Sequence changes in a minibinder against a YdhG-like domain-containing protein

The target is a YdhG-like domain-containing protein, with this sequence: MKRFDDPRVAATFKAYPPEVRARLMALRETIVDVAATTDGVGVLTETLKWGQPSYLTEETGSGTTVRIDRLKGDSGGYAVYFHCQSGLIGQFRELYPETFAYEGERAILFDLGTQAPARELRHCIALALTHHLRKKRKREGVIVSPAS

The starting binder is: GRQRLLRRLAREFVEAVEKRTGRRSLSEDKRDDLFDDALQALQFQADDMPPSASEAEIERMWRRIRRRVLREFLRDGGGRDRDRDRQ

This is the structural model for those sequences.
């Protein structure tokens, strides 16, 4: 597991209820691993945005912010949040119409009882982490494929 | 409805931030990132408000939190312009 560089993020994870914390920790490892294995992404900045663990491609500018958090209320569920105007959720619905539960134009929702399909989730994260790079390359006539 | 108001507030906020930076506006990508940060904070806070909350109450709430949104955006390197929209 990647260590925490930001003690505020570490504290946020420690404060989650244990079951959802385990799921969010696994999700964090997936995000970090996707960044490490996808060309052009570089090292992520891990921080809090409005109290939510957030992953930025600050070094390269390759993608949009990916956020994770537990869901409010009694559900025990959690979510990955994507840039609301990126069109990413729309793309995910086309690619994976039956794989995930989506919320509006911003989230993939998970419950604690179901293991997220790893390959499909990694692909969605890679698309988010390369969003600006793929958009920039399109304007310049260079096509960029996410590695995962 | 409420979603339209939140999106309008986020858009106006991005525009106001750009005006303060003059002709050195944020890149398109950074504008989109700031918009997303603002809308996420707005939605998170609005979810705790009654459904009956007026537009004025929501705007007042936004005025209380928007500086923090900008501060967090800038602290995380969000104001740094890696790619300008001029290619």

All structures and binding outcomes here are computational estimates, and none has been measured.

The first candidate carries F44Y. Phe44, in the binder's second helix, rests against the target's Trp50 and Lys72 and forms a backbone hydrogen bond with Lys72. For F44Y, the model expects binding to rise, and this candidate becomes the template, the best design so far and the basis for further changes. Tyr44 keeps the same contacts, so they do not explain the gain. Its hydroxyl may suit the polar surroundings while the ring preserves the aromatic packing.

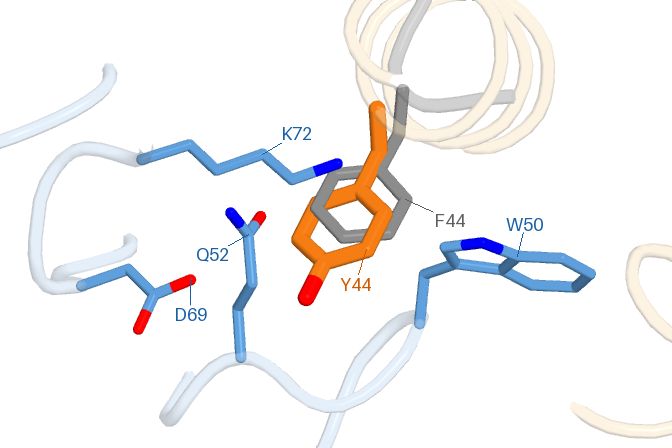
F44Y is shown with target Trp50, Gln52, Asp69 and Lys72, with the old side chain in gray, the new one in orange and target residues in blue. Here and below, any dashes link polar atoms that lie close in one sampled model; the text counts only contacts that most of the models share.

D37F replaces a helix 2 aspartate that lies against the target's Lys49 and forms salt bridges with Lys49 and Arg67. Predicted affinity declines sharply from the template, and the change is dropped. The candidate has no reliable pose from which to read contacts. A bulky, neutral ring probably fits poorly beside positive side chains that were paired with a small carboxylate.

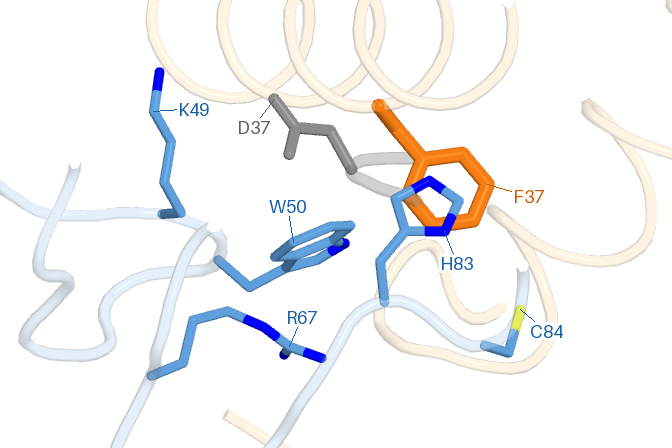
D37F is shown with target Lys49, Trp50, Arg67, His83 and Cys84.

D29F + D32A + Y44F + D76R alters helix 2 and the loop after helix 3. In the template, Asp29 touches the target's His132, Asp32 meets His83, Tyr44 meets Trp50 and Lys72, and Asp76 grazes Thr47, Leu48, Leu56 and Glu58. The binder bearing these changes is predicted to fall far short of the template, and none is kept. Phe29 and Ala32 have no stable contacts, and Phe44 touches target Trp50 and Gln52 but loses Lys72. Arg76 reaches target Thr45 and pairs with Glu58, but also approaches the like-charged Lys49. The lost helix 2 contacts may matter, though no single change can be blamed.

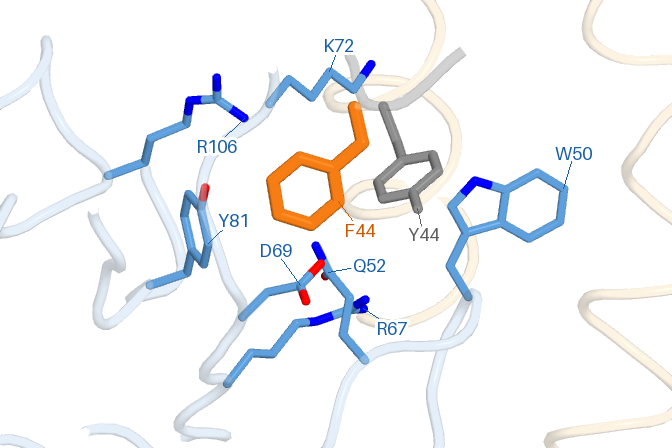
Y44F is shown with nearby target residues, including Trp50, Gln52 and Lys72.

E72I changes a helix 3 glutamate that leans on the target's Trp50 and hydrogen bonds to its backbone. When modelled, E72I hurts binding, and Glu72 stays. Ile72 still touches Trp50, but a hydrocarbon side chain cannot supply the hydrogen bond, which is the likely cost.

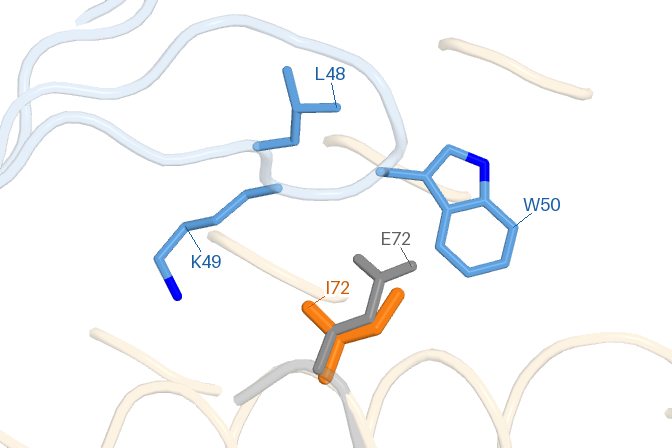
E72I is shown with target Leu48, Lys49 and Trp50.

R68W replaces Arg68, another helix 3 residue lying against the target's Trp50. With R68W, the predicted complex appears much less stable than the template's, and the change is discarded. Trp68 still meets Trp50, but contacts differ along the binder's helix 2. Asp33 gains packing against target His83, Asp32 loses its backbone hydrogen bond to that residue, and Asp36 loses its salt bridge to target Arg67 and its packing against Cys84. The rigid indole may alter how the whole binder sits.

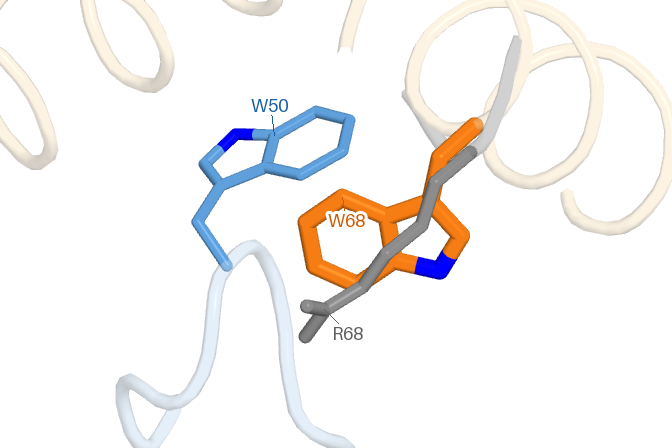
R68W is shown with target Trp50.

D47Q changes a helix 2 aspartate that only brushes the target's Lys72 and Arg106. The change seems to hurt predicted binding greatly, so Asp47 remains. Gln47 makes similarly faint contacts, while binder Asp32 loses its backbone hydrogen bond to target His83 and binder Asp36 its salt bridge to target Arg67. Charges attract without close packing, so an acid near these basic residues may contribute more than its light contact suggests.

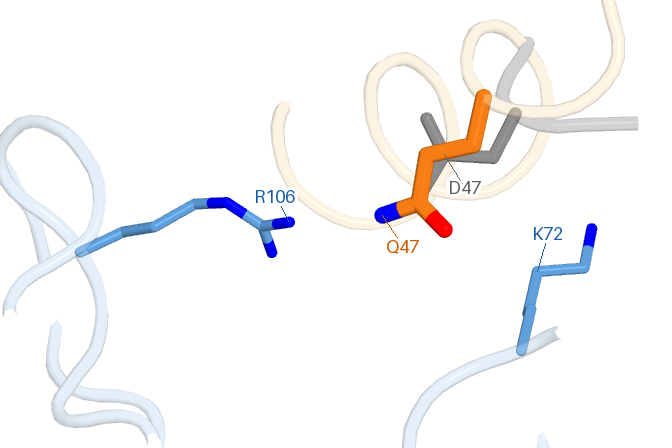
D47Q is shown with target Lys72 and Arg106.

V69M replaces a helix 3 valine that sits against the target's Trp50. For V69M, the model expects binding to fall steeply, and the template stands. The binder cannot be placed with confidence. One possibility is that the space beside Trp50 accepts a compact valine but not the longer methionine, although both are hydrophobic.

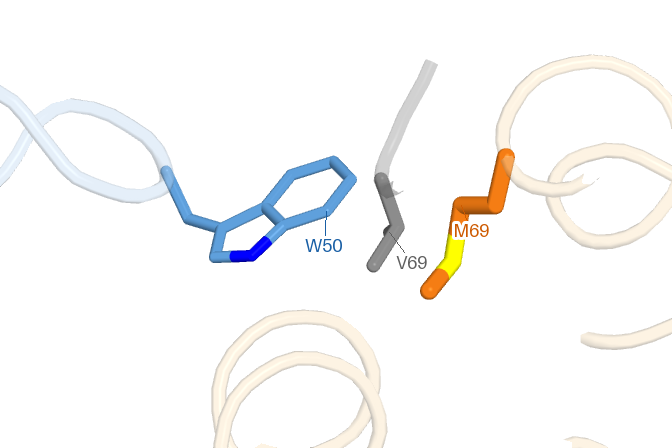
V69M is shown with target Trp50.

D37E adds a methylene to the helix 2 acid that pairs with the target's Lys49 and Arg67. Computed affinity drops far below that of the template, and Asp37 is retained. Glu37 keeps those salt bridges and adds hydrogen bonds to target Thr65 and His83, while binder Arg7, Asp32 and Asp33 gain contacts with target Gln85, Lys135 and His83, respectively. However, the binder loses the backbone hydrogen bond from Asp32 to target His83, the packing of Phe35 against target Cys84, and the salt bridge from Asp36 to target Arg67. Length therefore seems to matter as well as charge, with the longer acid gaining contacts at its neighbours' expense.

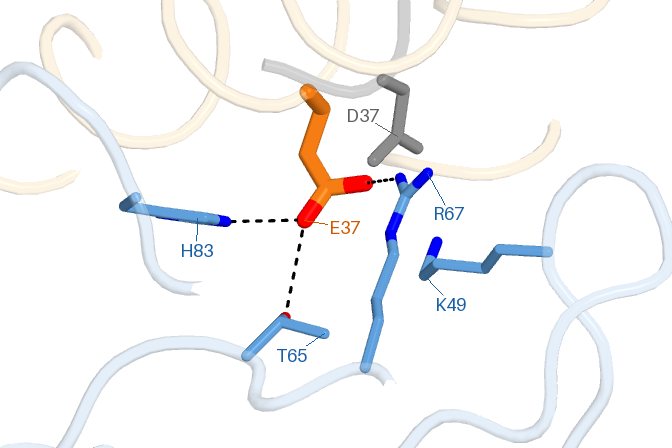
D37E is shown with target Lys49, Thr65, Arg67 and His83.

A41I changes a helix 2 alanine in contact with the target's Trp50. The binder bearing A41I is predicted to perform much worse than the template and is set aside. No dependable pose emerges. The alanine methyl probably allows a close approach to Trp50 that branched isoleucine obstructs.

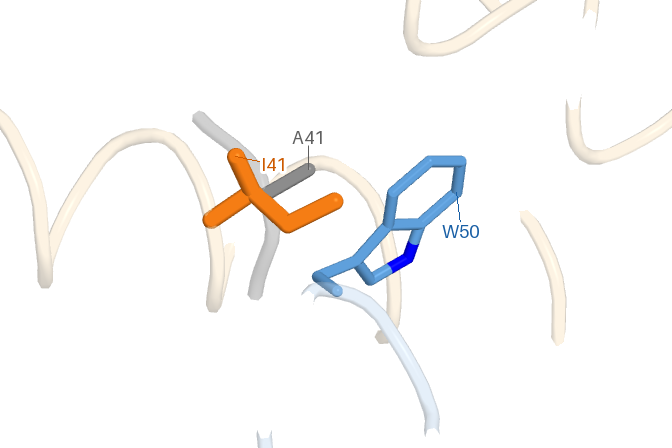
A41I is shown with target Trp50.

D29I replaces an aspartate early in helix 2 that rests on the target's His132. In the calculation, D29I helps binding, and it joins F44Y in the template. Ile29 keeps the His132 contact, and farther along the helix Asp47 gains a salt bridge to target Arg106. A nonpolar side chain may fit against the histidine ring without the cost of stripping water from a carboxylate.

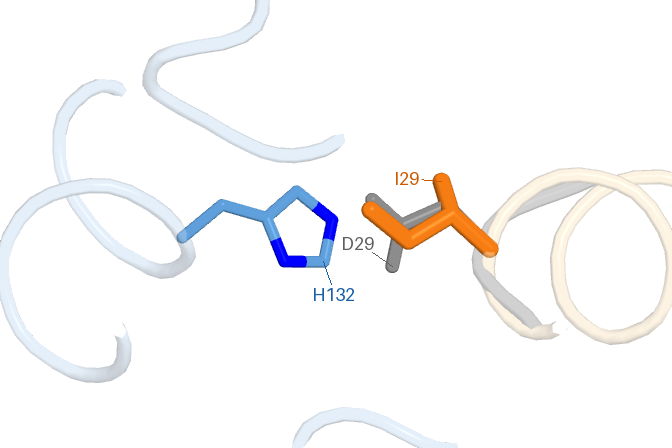
D29I is shown with target His132.

A41I is next applied to the template containing Ile29, replacing the helix 2 alanine beside the target's Trp50. The modelled complex appears far less stable than the template's, and Ala41 stays. Again the pose is unresolved. The same outcome in both backgrounds supports a local limit on side-chain size.

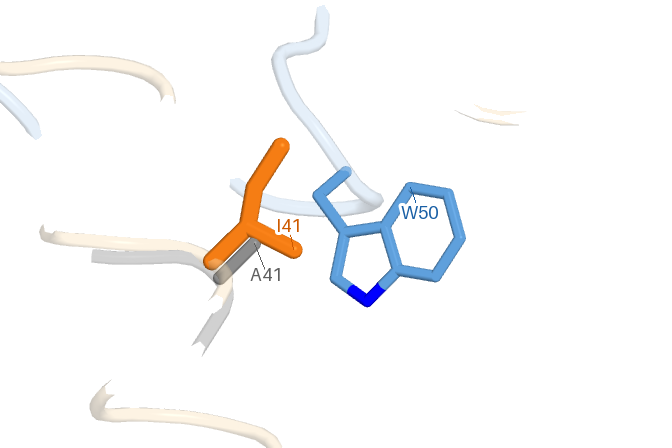
A41I in the Ile29 background is shown with target Trp50.

R7P + D48A + D76S + G77Y spans several parts of the binder. Arg7 in helix 1 hydrogen bonds to target Gln85, and Asp48 in helix 2 forms a salt bridge with target Lys72. In the loop, Asp76 hydrogen bonds to target Thr47 and Gly77 skims target Glu58. Together the changes seem to hurt predicted binding severely, and all are dropped. Pro7 and Ala48 make no lasting contact, Ser76 grazes target Lys49 and Glu58, and Tyr77 grazes Glu58. Binder Asp33 and Tyr44 also lose hydrogen bonds to target His83 and Lys72, and binder Asp36 loses its packing against target Cys84. Proline in a helix and the missing salt bridge are plausible causes, but their effects cannot be separated.

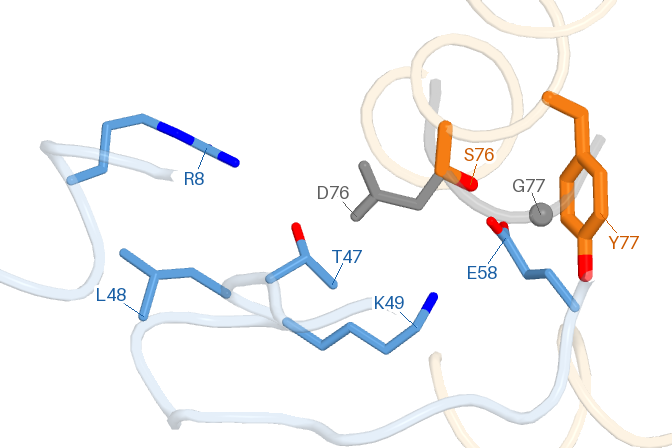
D76S and G77Y are shown with target Arg8, Thr47, Leu48, Lys49 and Glu58.

D76K reverses the charge of the loop aspartate that touches and hydrogen bonds to the target's Thr47. For D76K, the model expects binding to rise, and the change enters the template. Lys76 has no persistent target contact, so no new interaction explains the gain. Removing an acid near target Glu58 may ease repulsion. Arginine and serine also remove that charge, but the changes accompanying them obscure their individual effects.

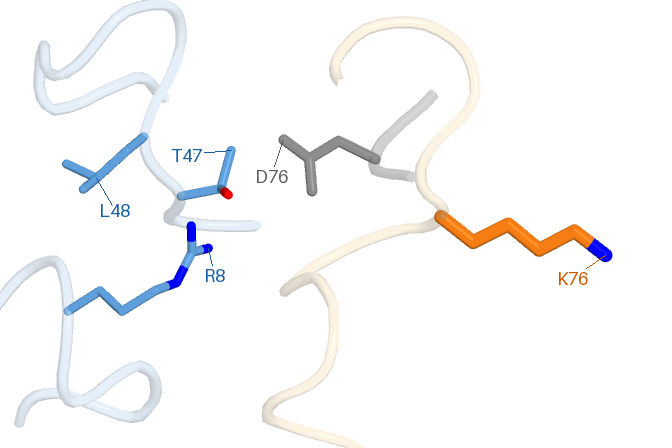
D76K is shown with target Arg8, Thr47 and Leu48.

I29D restores aspartate where the helix 2 isoleucine lies against the target's His132. Predicted affinity declines from the template, which keeps Ile29. Asp29 makes only marginal contact with His132. This mirrors the forward change and supports the inference that nonpolar packing suits this site.

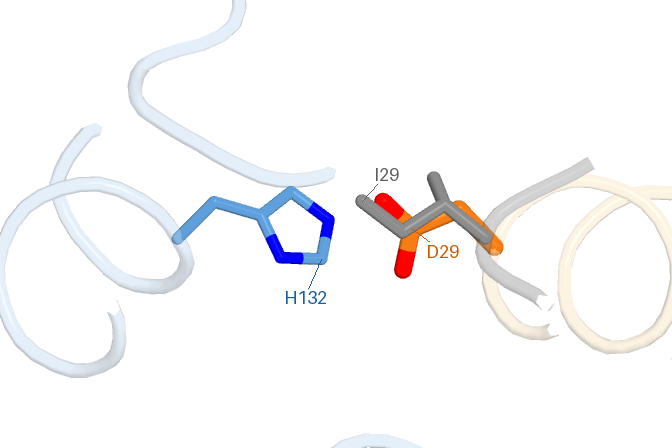
I29D is shown with target His132.

D37Q puts an amide in place of the helix 2 carboxylate that bridges the target's Lys49 and Arg67. The binder bearing D37Q is predicted to trail the template by a wide margin and is not kept. Its placement on the target is uncertain. Glutamine can form hydrogen bonds but is neutral and longer than aspartate. Together with the phenylalanine and glutamate results, this suggests that position 37 needs both negative charge and short reach.

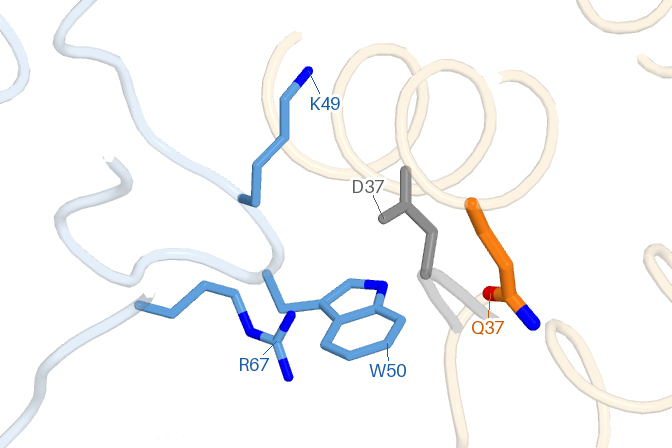
D37Q is shown with target Lys49, Trp50 and Arg67.

D33E + F35L + Q43Y + Q45E falls entirely within helix 2. In the template, Asp33 hydrogen bonds to target His83, Phe35 covers target Cys84 and Gln85, Gln43 touches target Arg106, and Gln45 touches target Trp50. When modelled, the combination helps binding, and all four changes are carried forward. Glu33 forms a salt bridge with target Lys49, Leu35 settles against His83 and Gln85, Tyr43 lies against Arg106, and Glu45 adds a hydrogen bond to Trp50.

The pose also shifts. Binder Ile29 reaches target Gly61, and binder Asp32 and Gln40 gain hydrogen bonds to target His83 and the Phe82 backbone, respectively. In exchange, binder Arg7 and Asp32 lose contacts with target Gln85, and binder Asp36 loses its hydrogen bond to the backbone of target Cys84. The new polar pairings may outweigh these losses, but the gain belongs to the set as a whole.

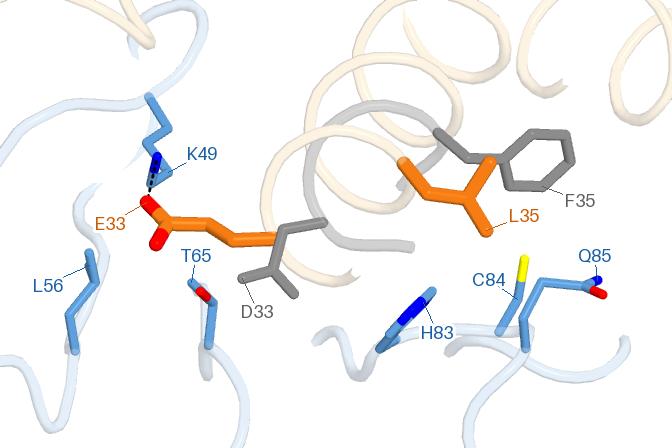
F35L and D33E are shown with nearby target residues, including Lys49, His83, Cys84 and Gln85.

R86Y changes an arginine in the binder's C-terminal tail that has no consistent contact with the target. The change seems to do essentially nothing to predicted binding, and the template keeps Arg86. Tyr86 also makes no sustained contact, which probably explains the indifference.

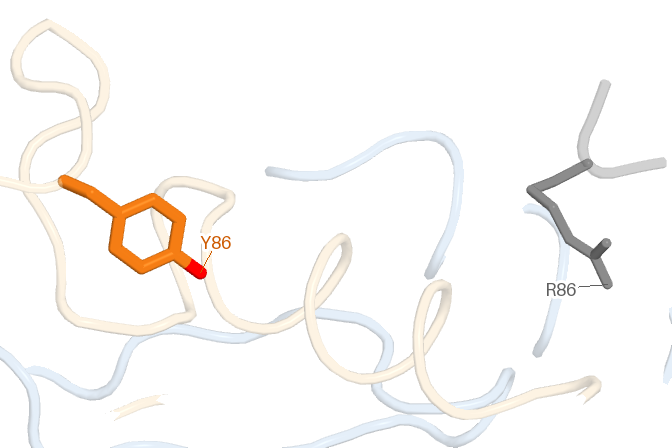
R86Y is shown with the old binder laid onto the new pose and no target residue close enough to draw.

D32A replaces a helix 2 aspartate that touches the target's His132 and hydrogen bonds to His83 through both backbone and side chain. With D32A, the predicted complex appears less stable than the template's, so Asp32 stays. Ala32 retains only the backbone hydrogen bond, suggesting that the aspartate side chain makes a contribution of its own.

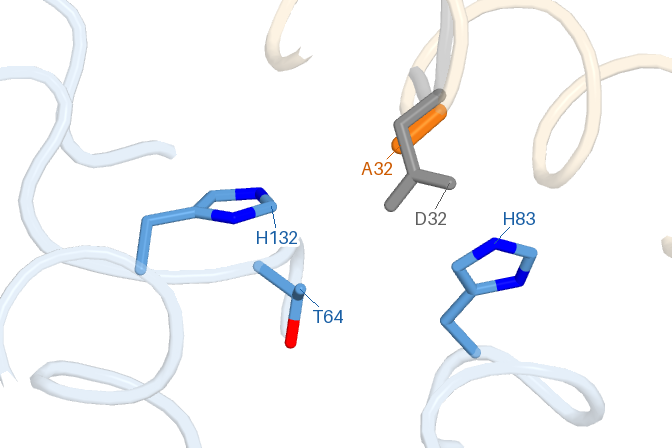
D32A is shown with target Thr64, His83 and His132.

The best design overall carries D29I + D33E + F35L + Q43Y + F44Y + Q45E + D76K. It is predicted to bind far better than the starting binder, and its interface is modelled with confidence. Its sequence is: GRQRLLRRLAREFVEAVEKRTGRRSLSEIKRDELLDDALQALYYEADDMPPSASEAEIERMWRRIRRRVLREFLRKGGGRDRDRDRQ

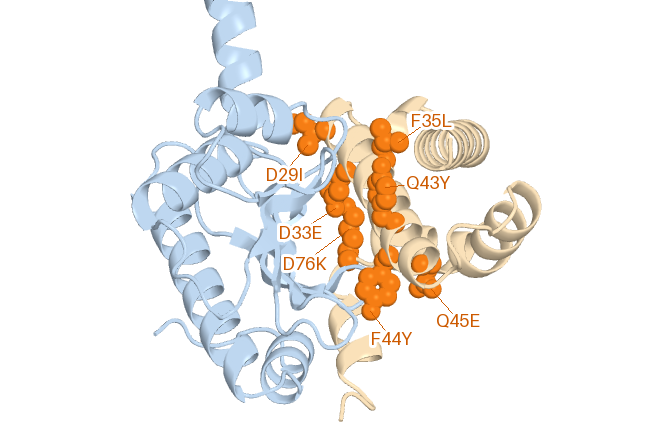
The final complex is shown with the target in pale blue, the binder in pale orange and the side chains that differ from the start as orange spheres.

The predictions favor a binder that fits closely around the target's Trp50 and offers acids to the nearby lysines and arginines. Around Trp50, they favor a small alanine at binder position 41, a compact valine at 69, tyrosine over phenylalanine at 44, arginine over tryptophan at 68, and a glutamate at 72 that can hydrogen bond to the target backbone. Among the binder's acids, the short Asp37, paired with target Lys49 and Arg67, has the strongest support, and Asp47 is favored beside target Lys72 and Arg106. Binder Glu33, Asp36 and Asp48 also form salt bridges, though none is tested alone.

Near the target's His83 and His132, the predictions favor a hydrogen-bonding aspartate at binder position 32 and a nonpolar isoleucine at 29. The binder's Glu33, Leu35, Tyr43 and Glu45 are supported only as a group, and lysine is preferred to aspartate at loop position 76 despite its lack of stable contact. The changes to avoid are added bulk at binder positions 41, 68 and 69, removal of the acids at 32, 37, 47 and 72, and a longer side chain at 37, even one that keeps the charge.